Shaping a nanobody against a Psychromonas protein-disulfide isomerase

A phenylalanine on a helix is the landmark of this site on the target, a protein-disulfide isomerase from Psychromonas. Nearby runs a strand whose backbone is open to hydrogen bonding. The structures and binding effects described here are computed estimates, and only experiments could confirm them.

The target sequence is: MSSELYFIYDSHCPWSYAATPLVVALTEAFPEMELHAWHCANYDGGNSVGFNTIKAVERESDVTFSQEYVRFADSPKNSIISANLLTWVATKQSDKFLPVLEALQHEHFVNGNSLGKKIDFNELAEDLKLSIPNKVFKEELSKDAMFVQSEISDLQAFMGTAAFPALLLVHNDNAVLLNHAQYIGAPESIVADVQKQLQD

The starting nanobody (VHH) is: QVQLQESGGGLVQPGGSLRLSCAASGTIVSENIMGWYRQAPGKERELVASISSSGIILYAESVEGRFTISRDNVKNTLYLQMNSLKPEDTAMYYCRDNDLGSWGQGTQVTVSS

This is the structural model for those sequences.
């Protein structure tokens, strides 16, 4: 069986946060499916999320936002260090990837941690027992995270869209772009539909 | 210079079939991500089908099971076989080299009774 799931996301993106339970459900239901989770580093300190986006995600999903996070919805976000960290985890400790992603999203959206500077990661790194290399904490994308950007660009060309989050299922040389918005809040339904796709 | 020339469009009744061809020069169809797009009047251009250099294929949901993308590497030509055509498939169809961002001139497909 040759099945792969590609997940293009940003850990500071509320829609990516709402989509993460779908990825968790799919990897739990299909443990032999290979996950390629690629952080697109959309937030570099020059752009924000906005209150309307948060309201839309709350309406359409079961995820939680704290008031500490929401009051800064219009503040510029910086996901560069998170992109470096999650790329490093995905490459070097891949079995920990989803737990680390979920922990980062919880820190950001529920605990109100900006996760924009090195100091913001100290407590999280201790709690997750991660020995994070210094290259993660630079103000620029790491070499591995930059390589991931080139992989994202190629996949976006293939998919015909640069929208994120994105979920692409590849099975036996056929690809399906999963409409994650249809499944947000109903992760059991995406598992059922993917099961049918894996049957041909 | 990359040149992509589409052909095979026309007028067809609902339920009919057409085969579109895209003859390429200045690029190698088998080495690049290639795609068919369409644009109906008043709508945005949309991806219909994509094929990677390794042969992985993606279809838009609206055409899955009815359309087939393929290529002939000797003739350096991309194809779109279109079966069970519906009025909603009426559009200008374009071939694209997604790696180079090059577009063909388009070929019109009209499905009407």
């Amino acid at each position: 069986m040759s099945s792969e799931l590609y997940f293009i996301y940003d850990s500071h993106c509320p829609w990516s946060y709402a989509a993460t339970p779908l990825v968790v459900a799919l990897t739990e239901a299909f443990p032999e499916m290979e996950l390629h989770a690629w952080h697109c580093a959309n937030y570099d300190g020059g752009n924000s999320v906005g209150f309307n986006t948060i309201k839309a995600v709350e309406r359409e999903s079961d995820v939680t936002f704290s008031q500490e996070y929401v009051r800064f919805a219009d503040s510029p976000k910086n996901s560069i260090i998170s992109a470096n960290l999650l790329t490093w985890v995905a490459t070097k400790q891949s079995d920990k990837f989803l737990p680390v992603l979920e922990a980062l999203q919880h820190e950001h959206f529920v605990n109100g941690n900006s996760l924009g500077k090195k100091i913001d990661f100290n407590e999280l790194a201790e709690d997750l027992k991660l020995s994070i290399p210094n290259k993660v904490f630079k103000e620029e994308l790491s070499k591995d995270a930059m390589f991931v950007q080139s992989e994202i660009s190629d996949l976006q060309a293939f998919m015909g869209t640069a929208a994120f989050p994105a979920l692409l299922l590849v099975h036996n040389d056929n690809a399906v772009l999963l409409n994650h918005a249809q499944y947000i809040g109903a992760p059991e339904s995406i598992v059922a539909d993917v099961q049918k796709q894996l049957q041909d | 210079q990359v040149q992509l020339q589409e052909s095979g469009g026309g007028l067809v009744q609902p339920g009919g079939s057409l085969r579109l061809s895209c003859a390429a020069s200045g690029t190698i169809v088998s080495e690049n991500i290639m795609g068919w797009y369409r644009q109906a009047p008043g709508k945005e251009r949309e991806l219909v089908a994509s094929i990677s250099s390794s042969g992985i294929i993606l279809y838009a949901e609206s055409v899955e099971g009815r359309f087939t993308i393929s290529r002939d590497n000797v003739k350096n030509t991309l194809y779109l076989q279109m079966n069970s055509l519906k009025p909603e498939d009426t559009a200008m169809y374009y071939c694209r080299d997604n790696d180079l961002g090059s577009w063909g001139q388009g070929t019109q497909v009209t499905v009407s009774s």

Numbering is sequential along each chain and follows no antibody scheme. Residues named here from 154 upward are the target's, including that phenylalanine, F158, and those below 100 are the binder's. At the start, the binder approaches mainly through CDR2, which includes positions 50 to 59, helped by I33 in CDR1, framework L47 and N98 in CDR3. Each step makes replacements in the working design, the best so far, and is judged against it.

Do S52->A and G55->R make a better binder, given that S52 rests on target F158 and G55 only grazes D173? No, the prediction is a poorer binder, and the starting design stays. A52 still rests on the ring, and R55 hardly reaches D173. Such similar contacts do not explain the decline.

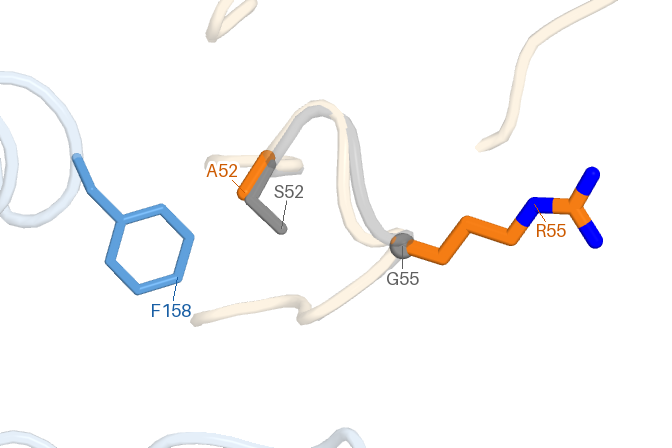
S52->A and G55->R near target F158, with old side chains in gray, new ones in orange and target residues in blue. Here and below, any dashes link polar atoms that lie close in one sampled model; the description keeps to bonds found in a majority of the models.

Suppose L58->T and Y59->D are introduced, where L58 lies against target F158, M159, A175 and V176 and Y59 has no lasting contact. What happens to binding? It is predicted to weaken greatly, and neither replacement is kept. The variant has no reliable modelled placement. A small polar threonine probably covers this hydrophobic patch poorly, though the new charge at 59 may also contribute.

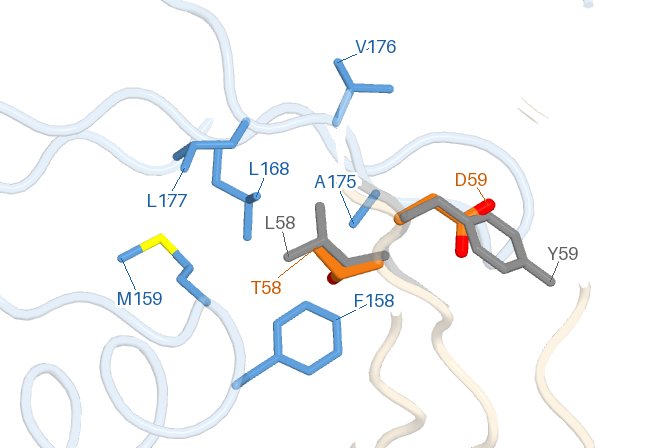
L58->T and Y59->D, laid onto the earlier design's pose, near target F158, M159, A175 and V176.

Is the target held more firmly with I56->N and L58->Y, when I56 touches its F158, V170 and D173 and L58 spans its helix and strand? No, far less firmly by prediction, so the working design stands. No dependable bound arrangement emerges. A polar amide at 56 and a bulky ring at 58 may together spoil the fit that the aliphatic side chains provide.

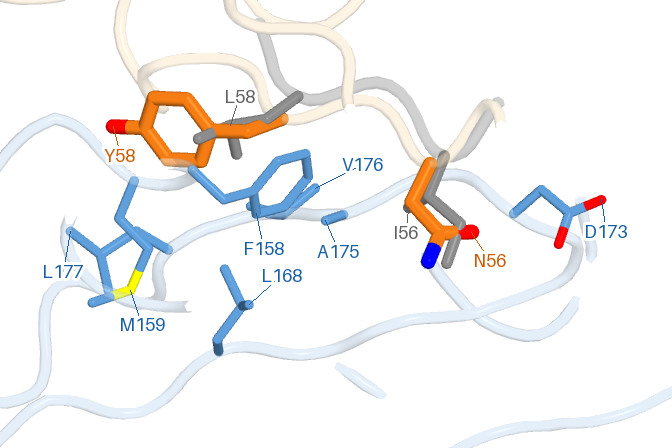
I56->N and L58->Y near target F158, M159, D173 and A175.

Does a variant with I57->R and L58->Y bind less well, given that I57 pairs its backbone with target D173 and A175, next to L58 on the hydrophobic patch? Yes, it is expected to bind less well, and it is set aside. R57 keeps the backbone pairing. Y58 touches F158, M159, L168, A175 and L177 and hydrogen-bonds to the M159 backbone, but binder N98 loses its hold on A157. Making room for the ring may cost contact elsewhere.

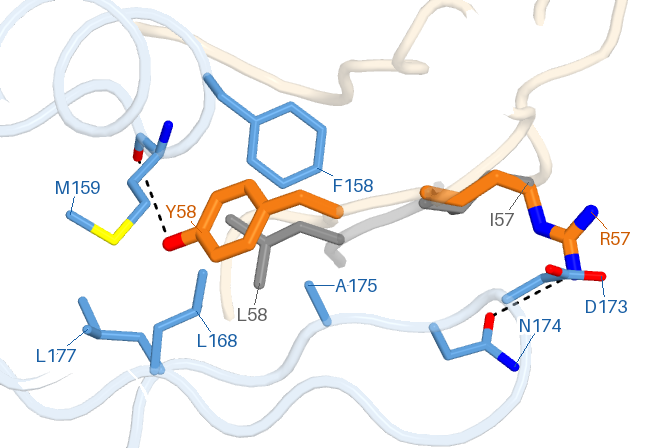
I57->R and L58->Y near target F158, M159, L168, D173 and A175.

Is the version with I56->P and L58->I a better binder, with I56 now against target F158, V170 and D173, and L58 against F158, M159, A175 and V176? Yes, it is the better binder in the prediction and becomes the working design. P56 sits on A175, I58 sits on F158 and A175, and the pose shifts. Binder Y59 now pairs its backbone with A175 and L177, and framework Y37 hydrogen-bonds to the M159 backbone. The I57 bond to D173 goes, as does the packing of S50 on F158 and N98 on A157. A rigid proline and an isoleucine branched close to the backbone may together favor pairing farther along the target strand.

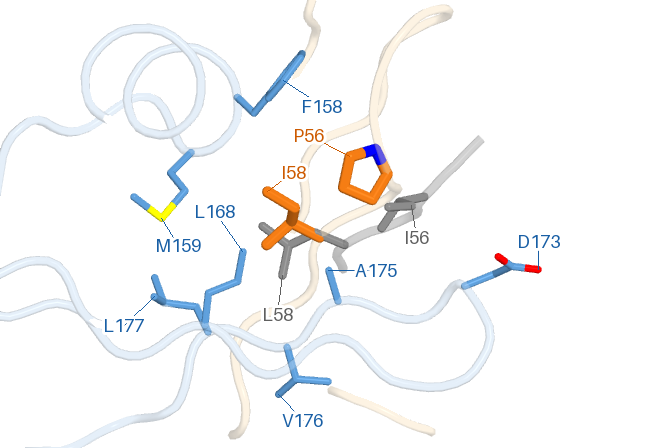
I56->P and L58->I near target F158, M159, A175 and L177.

What happens if I57->T and I58->L go in, where I57 bonds to the backbone of target A175 and I58 leans on F158 and A175? Predicted binding falls sharply, so both are dropped. T57 bonds with D173, N174 and A175, and L58 adds M159 and L168 to its neighbors. However, binder Y37 loses its bond to M159, P56 leaves A175, and framework E61 loses its backbone pairing with L177. The local gains seem to draw the binder out of its shifted pose.

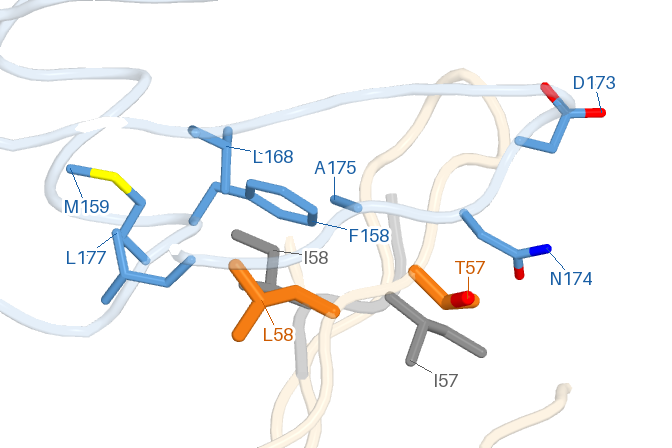
I57->T and I58->L near target F158, M159, L168, N174 and A175.

Would P56->Q and N98->D tighten the hold, given that P56 touches target A175 and N98 hydrogen-bonds to the A157 backbone? No, the computed hold is much looser, and the pair is discarded. The binder cannot be placed with confidence. Aspartate cannot donate a hydrogen bond to a backbone carbonyl as asparagine can, and glutamine lacks proline's rigidity, so either could be responsible.

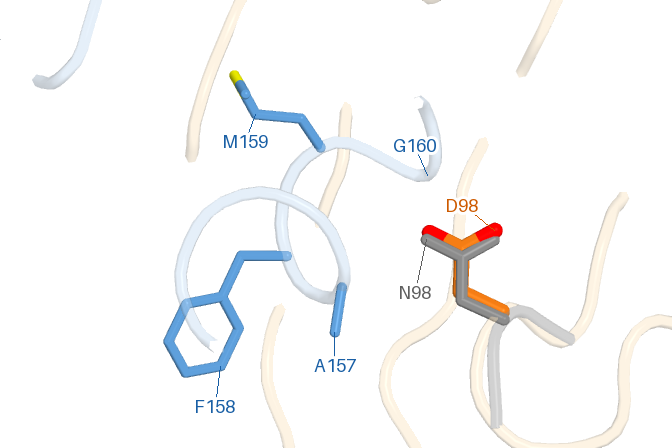
N98->D, laid onto the earlier design's pose, near target A157, F158, M159 and G160.

Does binding suffer with G55->R and I57->T, where G55 just brushes target F158 and I57 pairs with the A175 backbone? No, modelled binding improves, and both join the working design. R55 lies against F158, while T57 keeps the backbone bond. Binder S50 regains F158, I58 reaches L168 and P56 moves from A175 to N174, though I33 leaves A157. Arginine's flat, charged end suits an aromatic ring, which may help in this pose, although threonine's share cannot be separated.

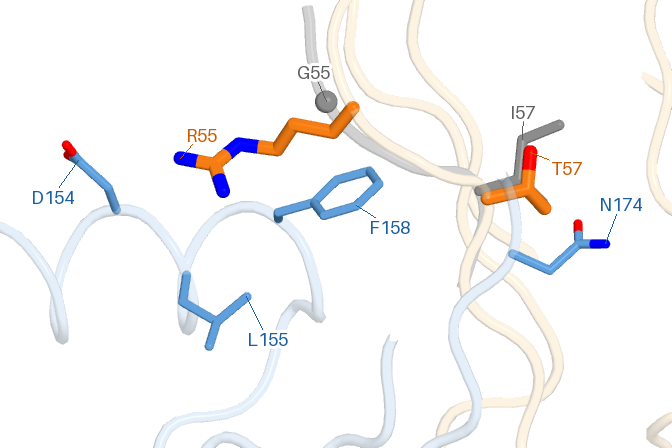
G55->R and I57->T near target D154, L155, F158 and N174.

With R55 lying on target F158 and Y59 paired to the backbone of A175 and L177, do R55->L and Y59->T give a better binder? No, a poorer one is predicted, and R55 and Y59 remain. L55 still touches the ring and T59 keeps the pairing, while binder P56 loses N174. The contacts explain little here, beyond suggesting that backbone pairing and contact with F158 are not the whole story.

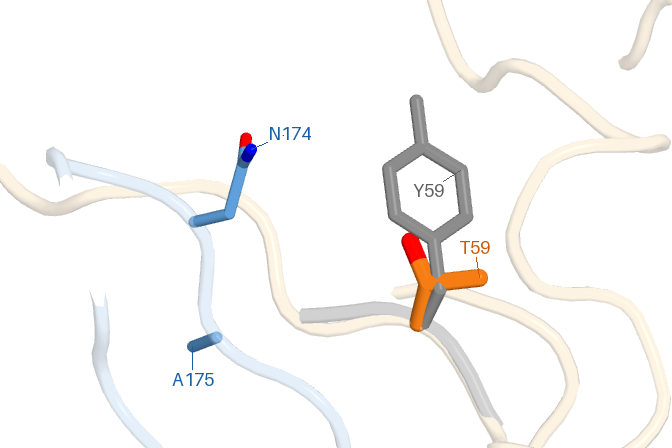
Y59->T near target N174 and A175.

Suppose the binder takes I51->Y and S52->A, where I51 skims target F158 and S52 presses against it. How does binding respond? It is predicted to improve, and both are carried forward. Y51 and A52 meet F158 much as their predecessors do, but binder R55 gains a salt bridge with D154. The benefit may be indirect, with the pair settling the loop so that the arginine reaches the acid.

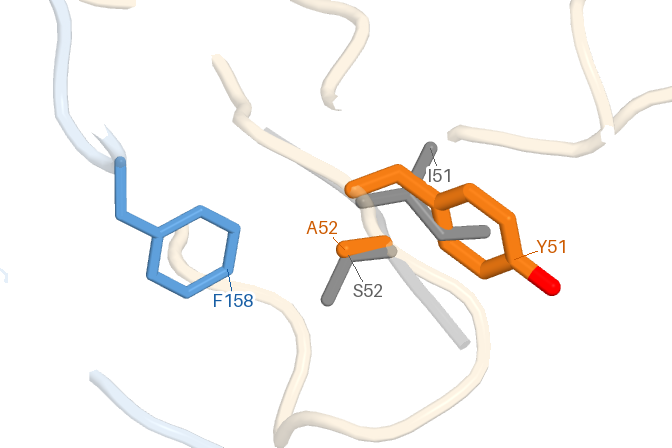
I51->Y and S52->A near target F158.

Do S50->G and T57->S leave the target more firmly bound, when S50 both touches F158 and bonds to its backbone, and T57 pairs with A175? No, much less firmly according to the prediction, so neither stays. S57 preserves the pairing, but G50 makes no lasting contact, and the return of binder I33 to A157 does not compensate. Losing the hydroxyl at 50 is a likely cause, though both replacements may also loosen the backbone.

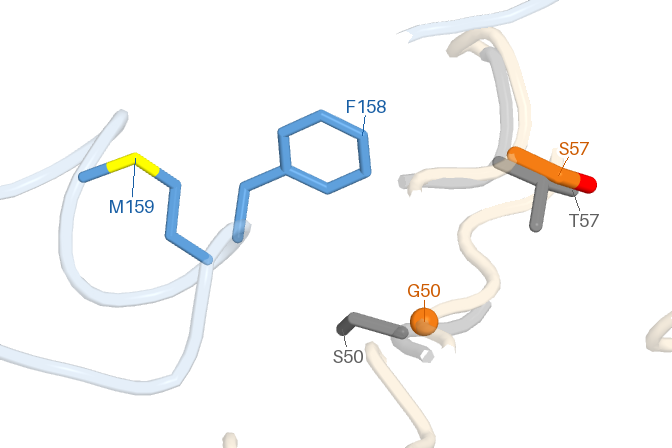
S50->G and T57->S near target F158 and M159.

Does the variant with R55->G and P56->I bind less well, given that R55 engages target D154 and F158 while P56 lightly brushes F158, D173, N174 and A175? Yes, far less well in the computed comparison, and the working design is unchanged. Neither restored starting residue holds a steady contact. Binder N98 switches its bond from F158 to A157, I33 touches A157, and I58 touches M159. The loss probably reflects the missing salt bridge and cover over the ring, perhaps with a more flexible loop.

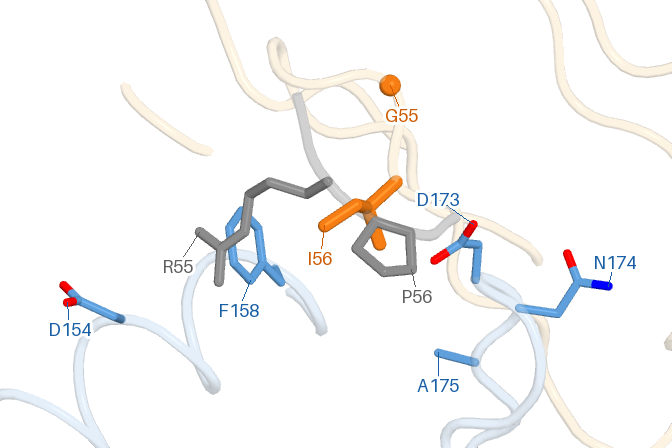
R55->G and P56->I near target D154, F158, D173, N174 and A175.

Is the binder better with Y51->D and I58->A, where Y51 scarcely meets target F158 and I58 nestles among F158, L168 and A175? No, it is expected to be poorer, and the pair is left behind. A58 keeps F158 and A175 but falls short of L168. Binder R55 trades its D154 salt bridge for contact with L155, and N98 gains a bond to A157. Alanine probably underfills the patch, and an acid at 51 may distract the arginine.

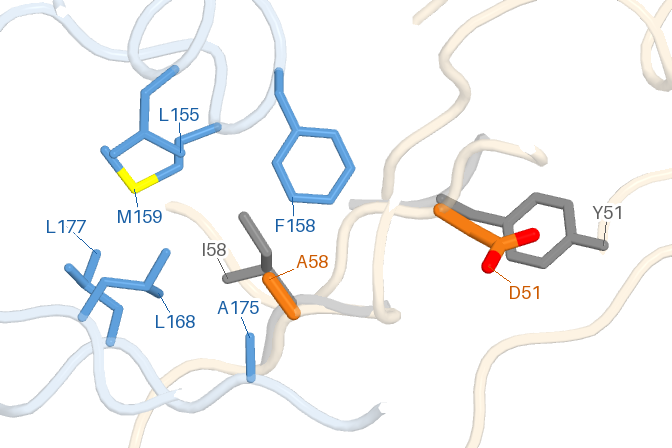
Y51->D and I58->A near target L155, F158, L168 and A175.

What would I33->V and Y59->R do, with I33 resting on target F158 and Y59 paired to A175 and L177? Modelled binding weakens, so neither is adopted. V33 and R59 keep those contacts, but binder T57 loses its backbone bond to A175. One or both replacements may subtly disturb how the binder lines up with the strand.

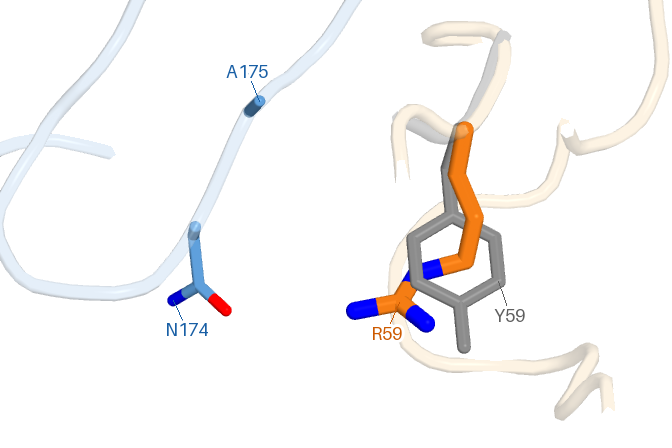
Y59->R near target N174 and A175.

Is the grip firmer after R55->Y and P56->E, where R55 holds target D154 and F158 and P56 skims F158 and the strand? No, the predicted grip is far weaker, and R55 and P56 stay. Y55 only grazes D173, E56 only grazes F158, and binder T57 loses its bond to A175. Removing a positive charge and adding a negative one probably suits a surface bearing D154 and D173 poorly.

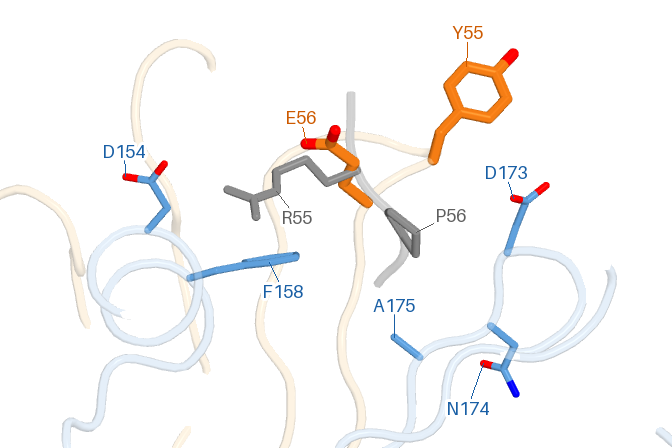
R55->Y and P56->E near target D154, F158, D173 and A175.

Do S50->H and Y51->R reduce binding, given that S50 tucks against target F158 and bonds to its backbone, while Y51 hardly touches it? Yes, the expected reduction is large, and both are rejected. H50 keeps the hydrogen bond without the packing, and R51 has no stable contact. Binder Y37 and N98 lose their bonds to M159 and F158, and R55 loses its salt bridge. New contacts of T57 with D173, I58 with M159 and N98 with A157 do not make up for this. Histidine may be too bulky here, and R51 may repel R55.

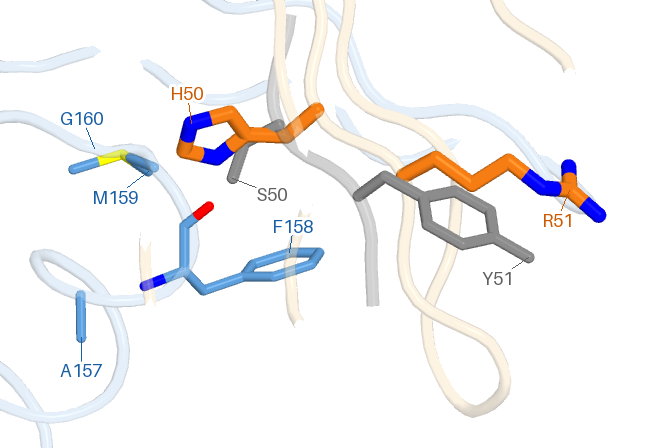
S50->H and Y51->R near target A157, F158, M159 and G160.

The best design overall carries I51->Y, S52->A, G55->R, I56->P, I57->T and L58->I. It is predicted to bind far better than the start, with a confidently modelled interface. Its sequence is: QVQLQESGGGLVQPGGSLRLSCAASGTIVSENIMGWYRQAPGKERELVASYASSRPTIYAESVEGRFTISRDNVKNTLYLQMNSLKPEDTAMYYCRDNDLGSWGQGTQVTVSS

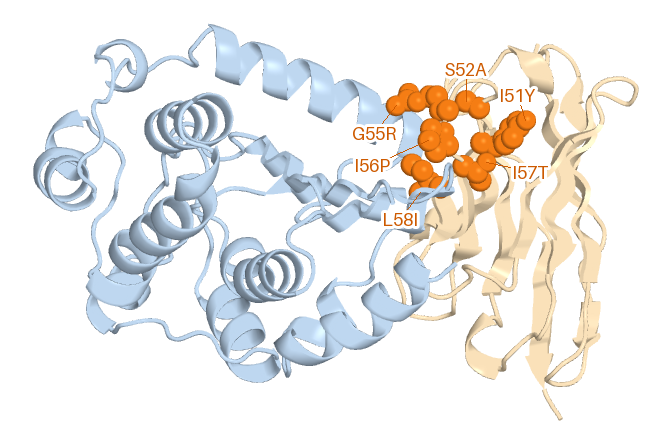
The whole final complex, with the target in pale blue, the binder in pale orange and side chains that differ from the start as orange spheres.

What does this target want from a binder? The predictions favor surrounding target F158 with binder I33, S50, A52, R55 and I58, while Y37, S50 and N98 hydrogen-bond to the backbone of F158 or M159. They also favor backbone pairing of binder T57, Y59 and E61 along target A175 and L177. Framework E61 also bonds to N179 and Y183, despite lying near the like charge of D193, and E64 touches V176.

Because the replacements come in pairs, preferences at single positions remain inferences. The favored pattern is a small hydroxyl at 50, tyrosine and alanine at 51 and 52, and a long positive side chain at 55 that reaches both D154 and F158. It continues with proline at 56, threonine at 57, isoleucine at 58, an aromatic ring at 59 and a hydrogen-bond donor at 98. The predictions disfavor designs with glycine or histidine at 50, charges at 51 or 59, acids at 56 or 98, or a small, polar or aromatic residue at 58. They also caution against adding contacts at one position when hydrogen bonds elsewhere on the interface are the price.